The target is the ribosomal processing cysteine protease Prp from Enterococcaceae.

Target sequence: MIKAEFFRKEADRIVSFEMSGHADFAESGSDIVCAAASVLAMNVVNSIEELAGYQPIVDIDDGYLFVEILSDLSDKQIEITDILMNSLYIGLRDIEKEYNIYIRVK

Starting antibody Fv, numbered sequentially along each chain: VH: QVQLVQSGAEVKKPGASVKVSCKGSGYKNSLLVIHWVRQAPGQRLEWIGEITVNIEITRYNQKFKGRVTLTVDISASTAYMELSSLRSEDTAVYYCARLERKHKVLNIWGQGTLVTVSS VL: DVVMTQSPLSLPVTPGEPASISCRSSQSVLEDDGDTYLNWYLQKPGQSPQLLIYGISNRFSGVPDRFSGSGSGTDFTLKISRVEAEDVGVYYCMQRLDGLWTFGQGTKVEIK

The two are predicted to dock like this:
């Protein structure tokens, strides 16, 4: 099962997310969910760099991703990052609605 | 060599507060999480809580909720644990430790700070 | 709350002999990500705890290969194949589930 967890501060702003786990199930649905979740997460990391103009703090390893904002962002960078983080949350939650045995979003 | 250096031993009266410091390095824009753990004489280790240094998110053991506050001073690369309304059973060695995030392990520990609460 | 129970609490050993320490959890400590965050720490006399084993069976860097961990579900074991004088101290199992951390009572290993 894949676990995605979002961490929030003031005004419900997403400041970090953690994604972990492997699809240990030998089913085609699990492979699709892993690929979709991975693409959405990496797209957010790349989009923060391209659109918000900074590299978030990233820790990547086998079956593991952690992403956190910088502490000293401008108001515009905060706004863009929050939109991108919520876009990821929405996408992962929609996958969870269809495939809740393969992914959990918290 | 990465180190966590804690403040010195303290003696307090019941009802007082104590603030223990834990100095490290590289706090700004880091993935550091500092945990606090205590050990009363002859007792097991007991988890107090954690603070994610860069964004200052805290999590506490419910046993200490309302009495413990974890903070950081990022520019000084120092974490703090403040415990209020001290009782004699709070007499313990207090440790800070650094989390290795992927494996959820405490791989670097401070030297410990003895806090003695006596009337 | 997860309760971690260690056995034995006191383990006198002769140098060169094997030692085995049991740790049992009151419930499964398997996380939703498929991992079990079950770790072993050694606290030598007068020292801070040090990490020995993480994730049930992985030796931390610099830990001698005489230390091994095993287990699943609620039952976990730390083994020392041949106890040396520097292995004396208190051994703790520790678990993390849903962001909460608990330690076992400790097992004091001492030379007989």
């Amino acid at each position: 099962m894949i676990k995605a967890e979002f961490f929030r501060k003031e005004a419900d702003r997403i400041v970090s997310f953690e994604m972990s786990g492997h699809a240990d199930f030998a089913e085609s649905g699990s492979d699709i969910v892993c690929a979709a979740a991975s693409v959405l997460a990496m797209n957010v990391v790349n989009s923060i760099e391209e659109l918000a103009g900074y590299q978030p703090i990233v820790d990547i390893d086998d079956g593991y991703l952690f992403v956190e904002i910088l502490s000293d962002l401008s108001d515009k960078q905060i706004e863009i990052t929050d939109i991108l983080m919520n876009s990821l949350y929405i996408g992962l939650r929609d996958i969870e609605k269809e495939y809740n045995i393969y992914i959990r979003v918290k | 060599q990465v180190q966590l250096v804690q403040s010195g031993a303290e003696v307090k009266k019941p009802g007082a507060s104590v603030k223990v410091s834990c100095k490290g390095s590289g706090y700004k824009n880091s993935l550091l999480v500092i945990h606090w753990v205590r050990q009363a004489p002859g007792q097991r280790l007991e988890w107090i809580g954690e603070i994610t240094v860069n964004i200052e998110i805290t999590r506490y053991n419910q046993k200490f909720k309302g009495r413990v506050t974890l903070t950081v001073d990022i520019s000084a690369s120092t974490a703090y644990m403040e415990l209020s309304s001290l009782r004699s059973e709070d007499t313990a060695v207090y440790y800070c430790a650094r989390l290795e995030r992927k494996h959820k392990v405490l791989n670097i520990w401070g030297q410990g700070t003895l806090v003695t609460v006596s009337s | 709350d997860v309760v971690m129970t260690q056995s034995p609490l006191s383990l006198p050993v002769t140098p060169g002999e094997p030692a085995s320490i049991s740790c049992r959890s009151s419930q499964s400590v398997l996380e939703d990500d498929g991992d079990t965050y079950l770790n072993w720490y050694l606290q030598k006399p007068g020292q801070s705890p040090q990490l020995l084993i993480y994730g049930i069976s992985n030796r931390f860097s610099g830990v001698p290969d005489r230390f091994s961990g095993s287990g699943s579900g609620t039952d976990f074991t730390l083994k020392i194949s041949r106890v040396e004088a520097e292995d004396v101290g208190v051994y703790y199992c520790m678990q993390r589930l849903d962001g909460l951390w608990t330690f076992g009572q400790g097992t004091k290993v001492e030379i007989k």

All structures and binding effects here are computed rather than measured, so they may be mistaken.

## Heavy I55G + light L100Y

With heavy I55G + light L100Y, predicted affinity decreases from that of the starting design, our parent. Heavy I55, in CDR-H2, rests against target V15 and E68 and makes a backbone hydrogen bond to target K9. Glycine keeps none of this, and heavy N29 and L31 also lose contacts. Light position 100 has no lasting contact either way, so the glycine is the likelier cause, though it is not tested alone.

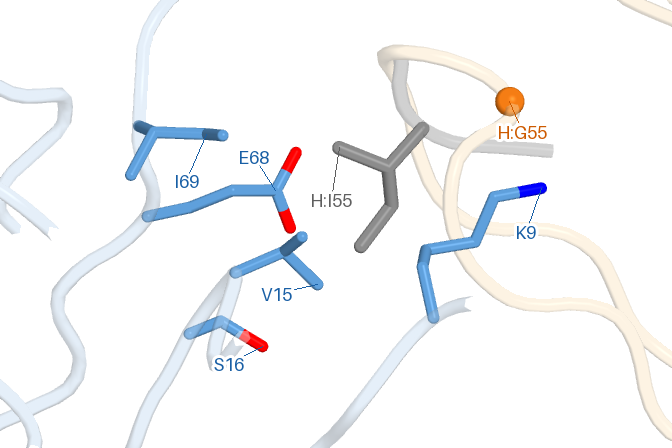
Heavy I55G near target K9, V15 and E68, with the old side chain in gray, the new in orange and target residues in blue. The close-ups each come from a single predicted structure, whose polar contacts are dashed; some don't hold up in repeat predictions, and the text doesn't count them.

## Heavy I57E

Heavy I57E is predicted to be neutral, so the parent stays. This CDR-H2 isoleucine lies against target K9. Glutamate could in principle pair with the lysine, but it only grazes it.

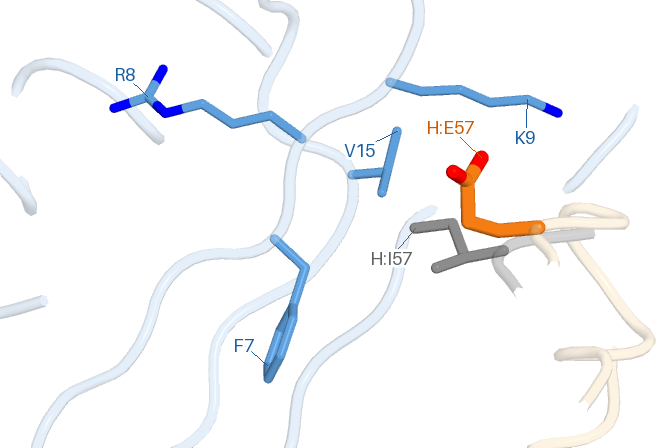
Heavy I57E beside target F7, R8, K9 and V15.

## Heavy N107D + light E31D

The mutant heavy N107D + light E31D is expected to be a stronger binder and becomes the parent. Neither aspartate contacts the target consistently, and the salt bridge from light E31 to target K3 disappears. The gains come elsewhere: heavy R101 pairs with target E68, heavy N54 hydrogen-bonds to target S71, and the backbone of light D33 bonds to target K3. The benefit may therefore be indirect, and cannot be assigned to either substitution alone.

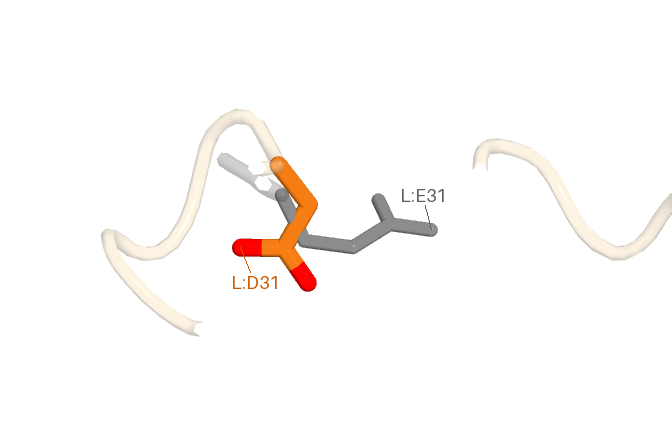
Light E31D, with the old binder overlaid on the new pose and no target residue near enough to draw.

## Heavy R101Y

Predicted affinity decreases sharply with heavy R101Y, in CDR-H3. Both side chains sit against target F66, but neutral tyrosine cannot replace the arginine's salt bridge to target E68. Neighboring heavy K102 also loses its hydrogen bond to the backbone of target D62.

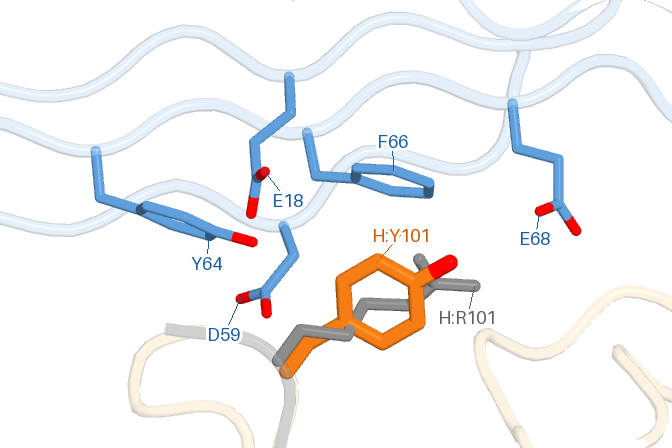
Heavy R101Y among target E18, D59, Y64, F66 and E68.

## Heavy L31S

Heavy L31S is predicted to be beneficial and is carried forward. In CDR-H1, the leucine covers a mixed patch of target residues: hydrophobic I57 and F66, and acidic D59 and E68. Serine still touches F66 and adds a hydrogen bond to D59, which suggests that a small hydroxyl group suits this acidic edge better. Meanwhile, heavy N54 trades its bond to target S71 for contact with target I57, and heavy R101 loses its salt bridge to target E68.

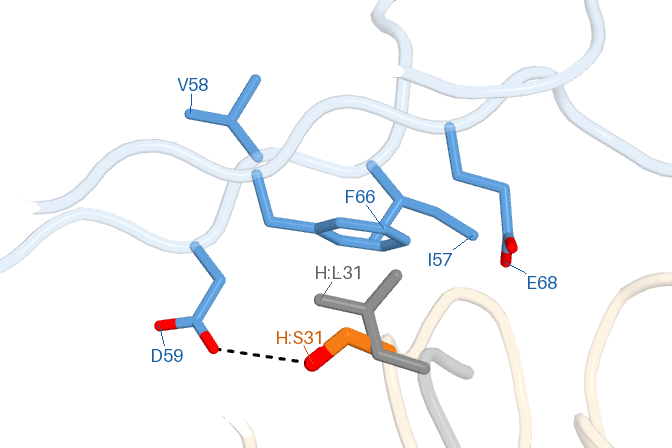
Heavy L31S facing target I57, D59, F66 and E68.

## Heavy N54P

Heavy N54P is expected to give a weaker binder. The CDR-H2 asparagine hydrogen-bonds to target E68 and the backbone of target I69. Proline touches target I57 and S71 but cannot donate a hydrogen bond, which probably accounts for the cost. Heavy S31 also switches its hydrogen bond from target D59 to E68.

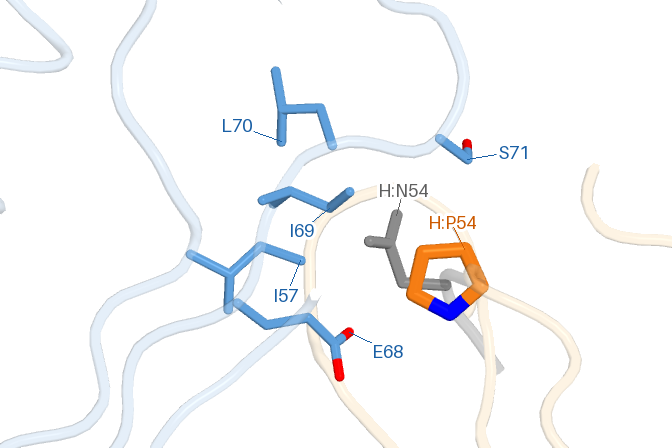
Heavy N54P near target I57, E68, I69 and S71.

## Heavy R101Y with heavy S31

On the parent carrying heavy S31, heavy R101Y is predicted to be strongly deleterious. Here the arginine touches target F66 and has no salt bridge to lose, while tyrosine reaches target F7 and E18 as well. The contacts do not explain the drop. One possibility is that positive charge helps near this acidic surface even without a fixed partner.

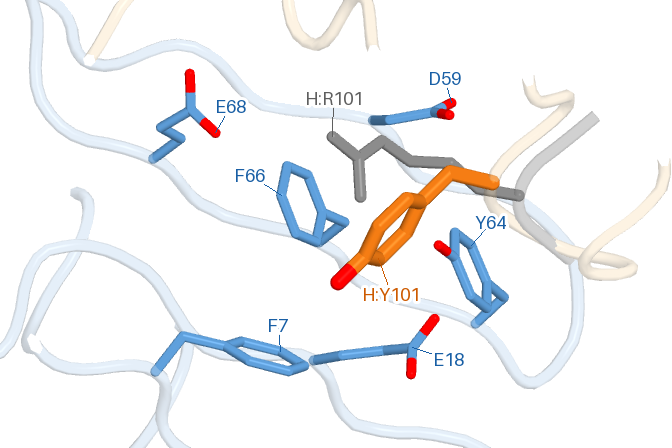
Heavy R101Y with target F7, E18, F66 and E68.

## Light D33W

With light D33W, predicted affinity increases, and this mutant becomes the parent. The CDR-L1 aspartate forms salt bridges with target R104 and K106 and a backbone bond to target K3, but sits near the like charge of target E5. Tryptophan instead lies against all four. Lysine and arginine have long hydrocarbon stems, so a broad ring resting on them, with no repulsion from E5, plausibly outweighs the lost bridges. Heavy N54 also gains a backbone hydrogen bond to target S71.

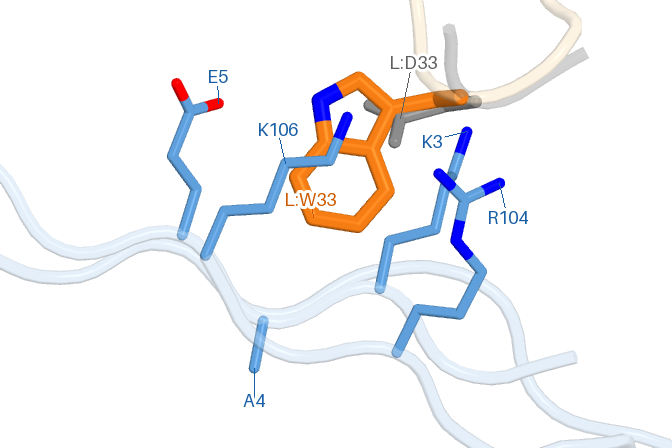
Light D33W beside target K3, E5, R104 and K106.

## Heavy K102W

The heavy K102W mutant is expected to be a weaker binder. In CDR-H3, the lysine lies along target D61 and Y64, forms a salt bridge with D61 and hydrogen-bonds to the backbone of target D62. Tryptophan retains only the Y64 contact, suggesting that the charged tip matters. The bond from heavy N54 to target S71 goes too.

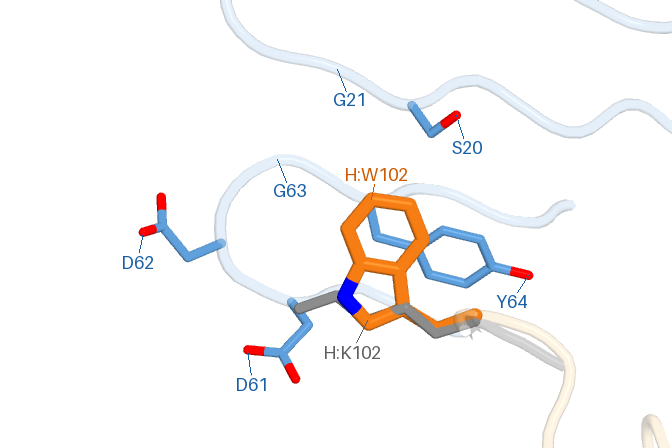
Heavy K102W near target D61, D62 and Y64.

## Heavy I55G + light W33D

Together, heavy I55G + light W33D are predicted to be deleterious. Glycine makes a backbone bond to target K9 but gives up the isoleucine's contacts with target V15 and E68. Aspartate exchanges the tryptophan's broad coverage for contacts with target K3 and a salt bridge to target R104. Since light W33D undoes a favorable substitution, the glycine's share is uncertain.

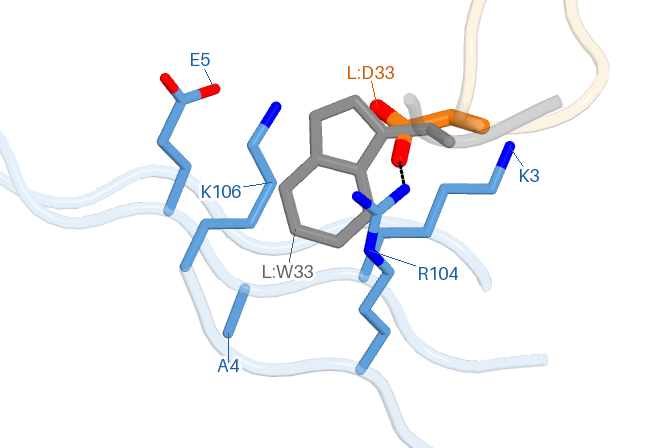
Light W33D with target K3, E5, R104 and K106.

## Heavy S31Y

Heavy S31Y decreases predicted affinity. Tyrosine keeps the contact with target F66 but loses the hydrogen bond to target D59, probably because its hydroxyl sits much farther from the backbone. A new salt bridge between heavy R101 and target E18 apparently does not compensate.

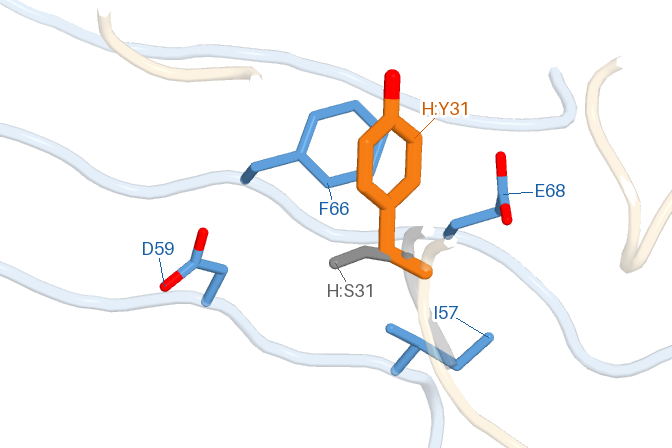
Heavy S31Y facing target I57, D59, F66 and E68.

## Heavy I57D

Predicted affinity is about the same with heavy I57D, and the parent keeps its isoleucine. Aspartate turns the contact with target K9 into a salt bridge. Any gain may be offset nearby, where heavy I55 leaves target V15 and heavy N54 loses its bond to target S71.

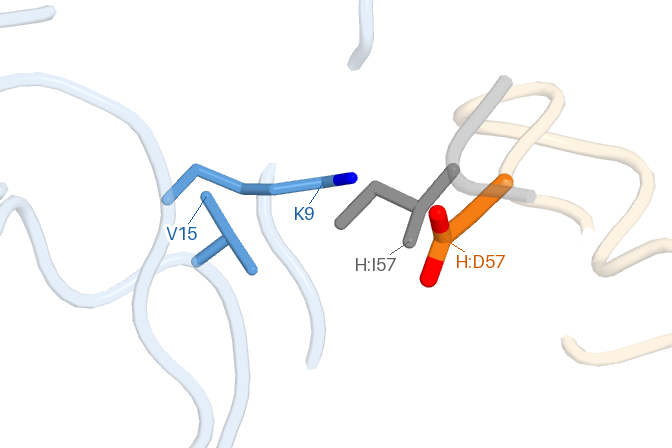
Heavy I57D beside target K9 and V15.

## Heavy I57H

Heavy I57H is predicted to be neutral and is not kept. Histidine lets go of target K9, and heavy I55 again loses touch with target V15. Neither contact appears essential.

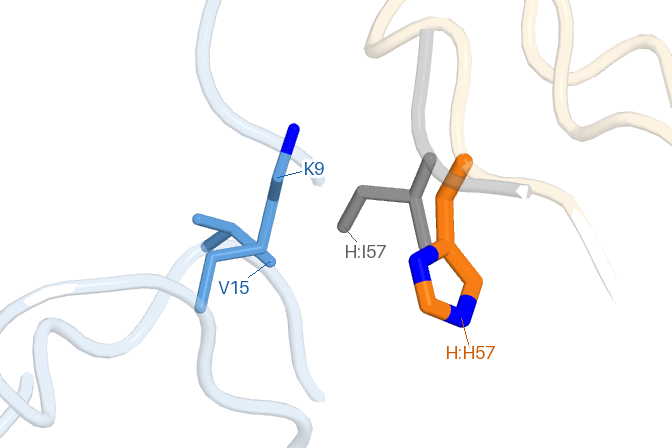
Heavy I57H with target K9 and V15.

## Heavy R101H

Heavy R101H is expected to make a weaker binder. Histidine preserves the contact with target F66 and adds target Y64, so lost contacts are not the explanation. Like tyrosine, it is mostly uncharged at neutral pH, which fits the idea that arginine's charge matters here.

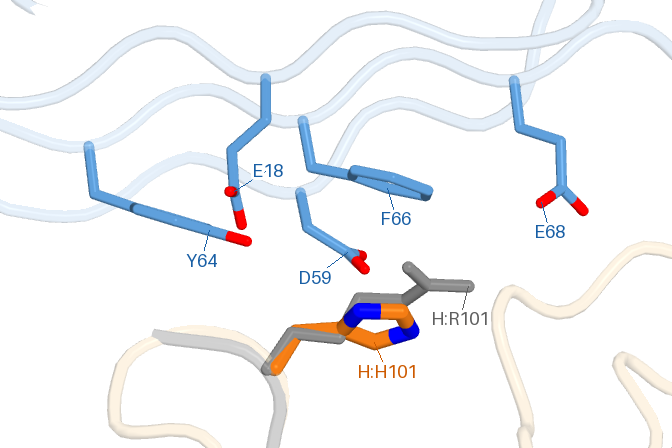
Heavy R101H among target E18, D59, Y64, F66 and E68.

## Heavy S30T + N54H

For heavy S30T + N54H, predicted affinity decreases. Heavy position 30 only brushes the target either way. Histidine stays against target I57 but lacks the asparagine's hydrogen bonds to target I69 and S71. Heavy N29 also leaves target L70, and heavy S31 loses its bond to target D59. The resemblance to the proline mutant points toward heavy position 54, although the pair is not separated.

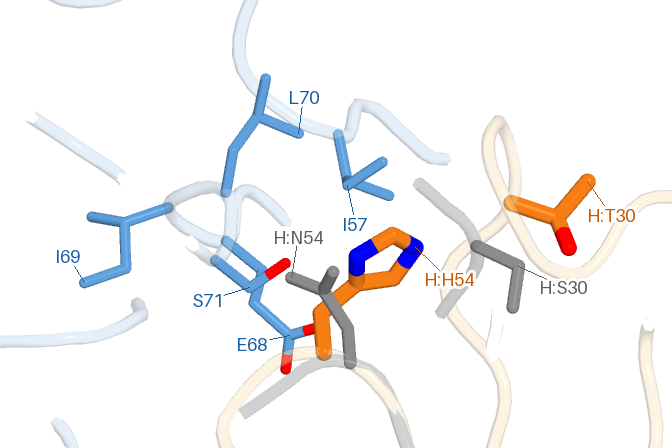
Heavy S30T + N54H near target I57, I69, L70 and S71.

## Heavy S31W

The substitution heavy S31W is predicted to be deleterious. Tryptophan spreads over target I57, D59 and F66, much as leucine does, without serine's hydrogen bond. All three larger residues tried here lack that bond, so it seems to count for more than extra surface.

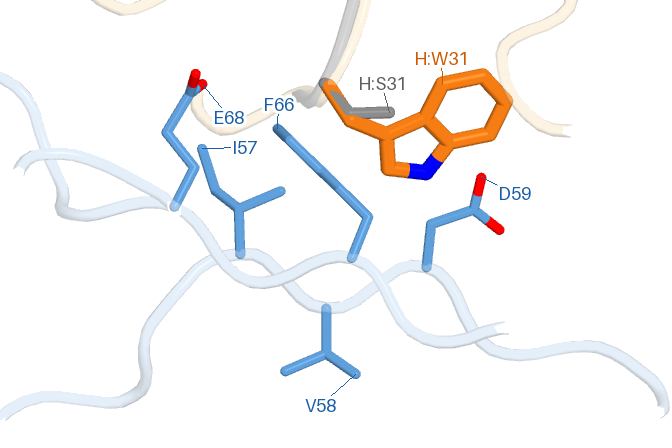
Heavy S31W facing target I57, D59, F66 and E68.

## Light W33H

With light W33H, the design is expected to be a weaker binder. The smaller ring reaches target K3 and K106 but not E5 or R104, and heavy N54 loses its bond to target S71. Tryptophan's breadth thus appears to matter, beyond its lack of negative charge.

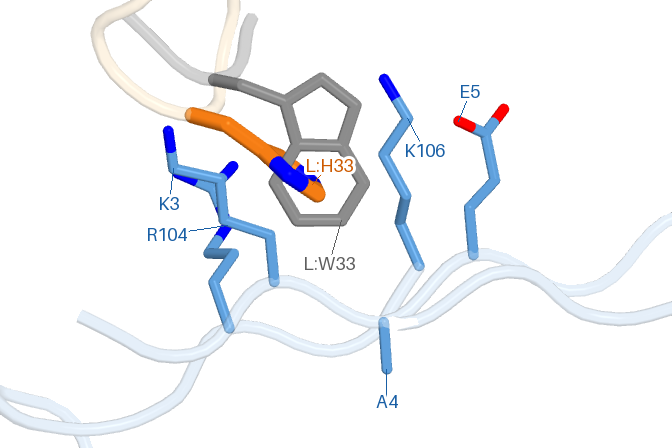
Light W33H beside target K3, E5, R104 and K106.

## The best design and what Prp favors

The best design carries heavy L31S + N107D and light E31D + D33W, and is expected to be a much stronger binder than the starting Fv.

Its sequence: VH: QVQLVQSGAEVKKPGASVKVSCKGSGYKNSSLVIHWVRQAPGQRLEWIGEITVNIEITRYNQKFKGRVTLTVDISASTAYMELSSLRSEDTAVYYCARLERKHKVLDIWGQGTLVTVSS VL: DVVMTQSPLSLPVTPGEPASISCRSSQSVLDDWGDTYLNWYLQKPGQSPQLLIYGISNRFSGVPDRFSGSGSGTDFTLKISRVEAEDVGVYYCMQRLDGLWTFGQGTKVEIK

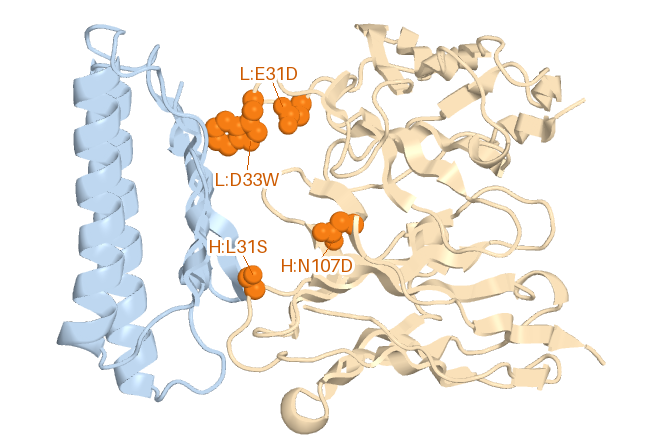
The final complex, with the target in pale blue, the binder in pale orange and side chains that differ from the start as orange spheres.

The predictions favor long, positively charged side chains in CDR-H3: heavy R101 against target F66, and heavy K102 paired with target D61. Aromatic replacements are best avoided at both, especially tyrosine at heavy 101. A large ring is instead preferred at light 33, where tryptophan spans target K3, E5, R104 and K106. Further salt bridges link heavy K104 to target E18, light D32 to target K106 and light D35 to target K3, though no mutant tests them.

Near target D59 and I69, the predictions favor compact hydrogen-bonding residues, serine at heavy 31 and asparagine at heavy 54, over bulky or rigid ones. Isoleucine looks safer than glycine at heavy 55, and aspartates are favored at heavy 107 and light 31, but both conclusions rest on paired substitutions. Heavy 57 is the tolerant position, accepting isoleucine, glutamate, aspartate or histidine with little change in predicted affinity.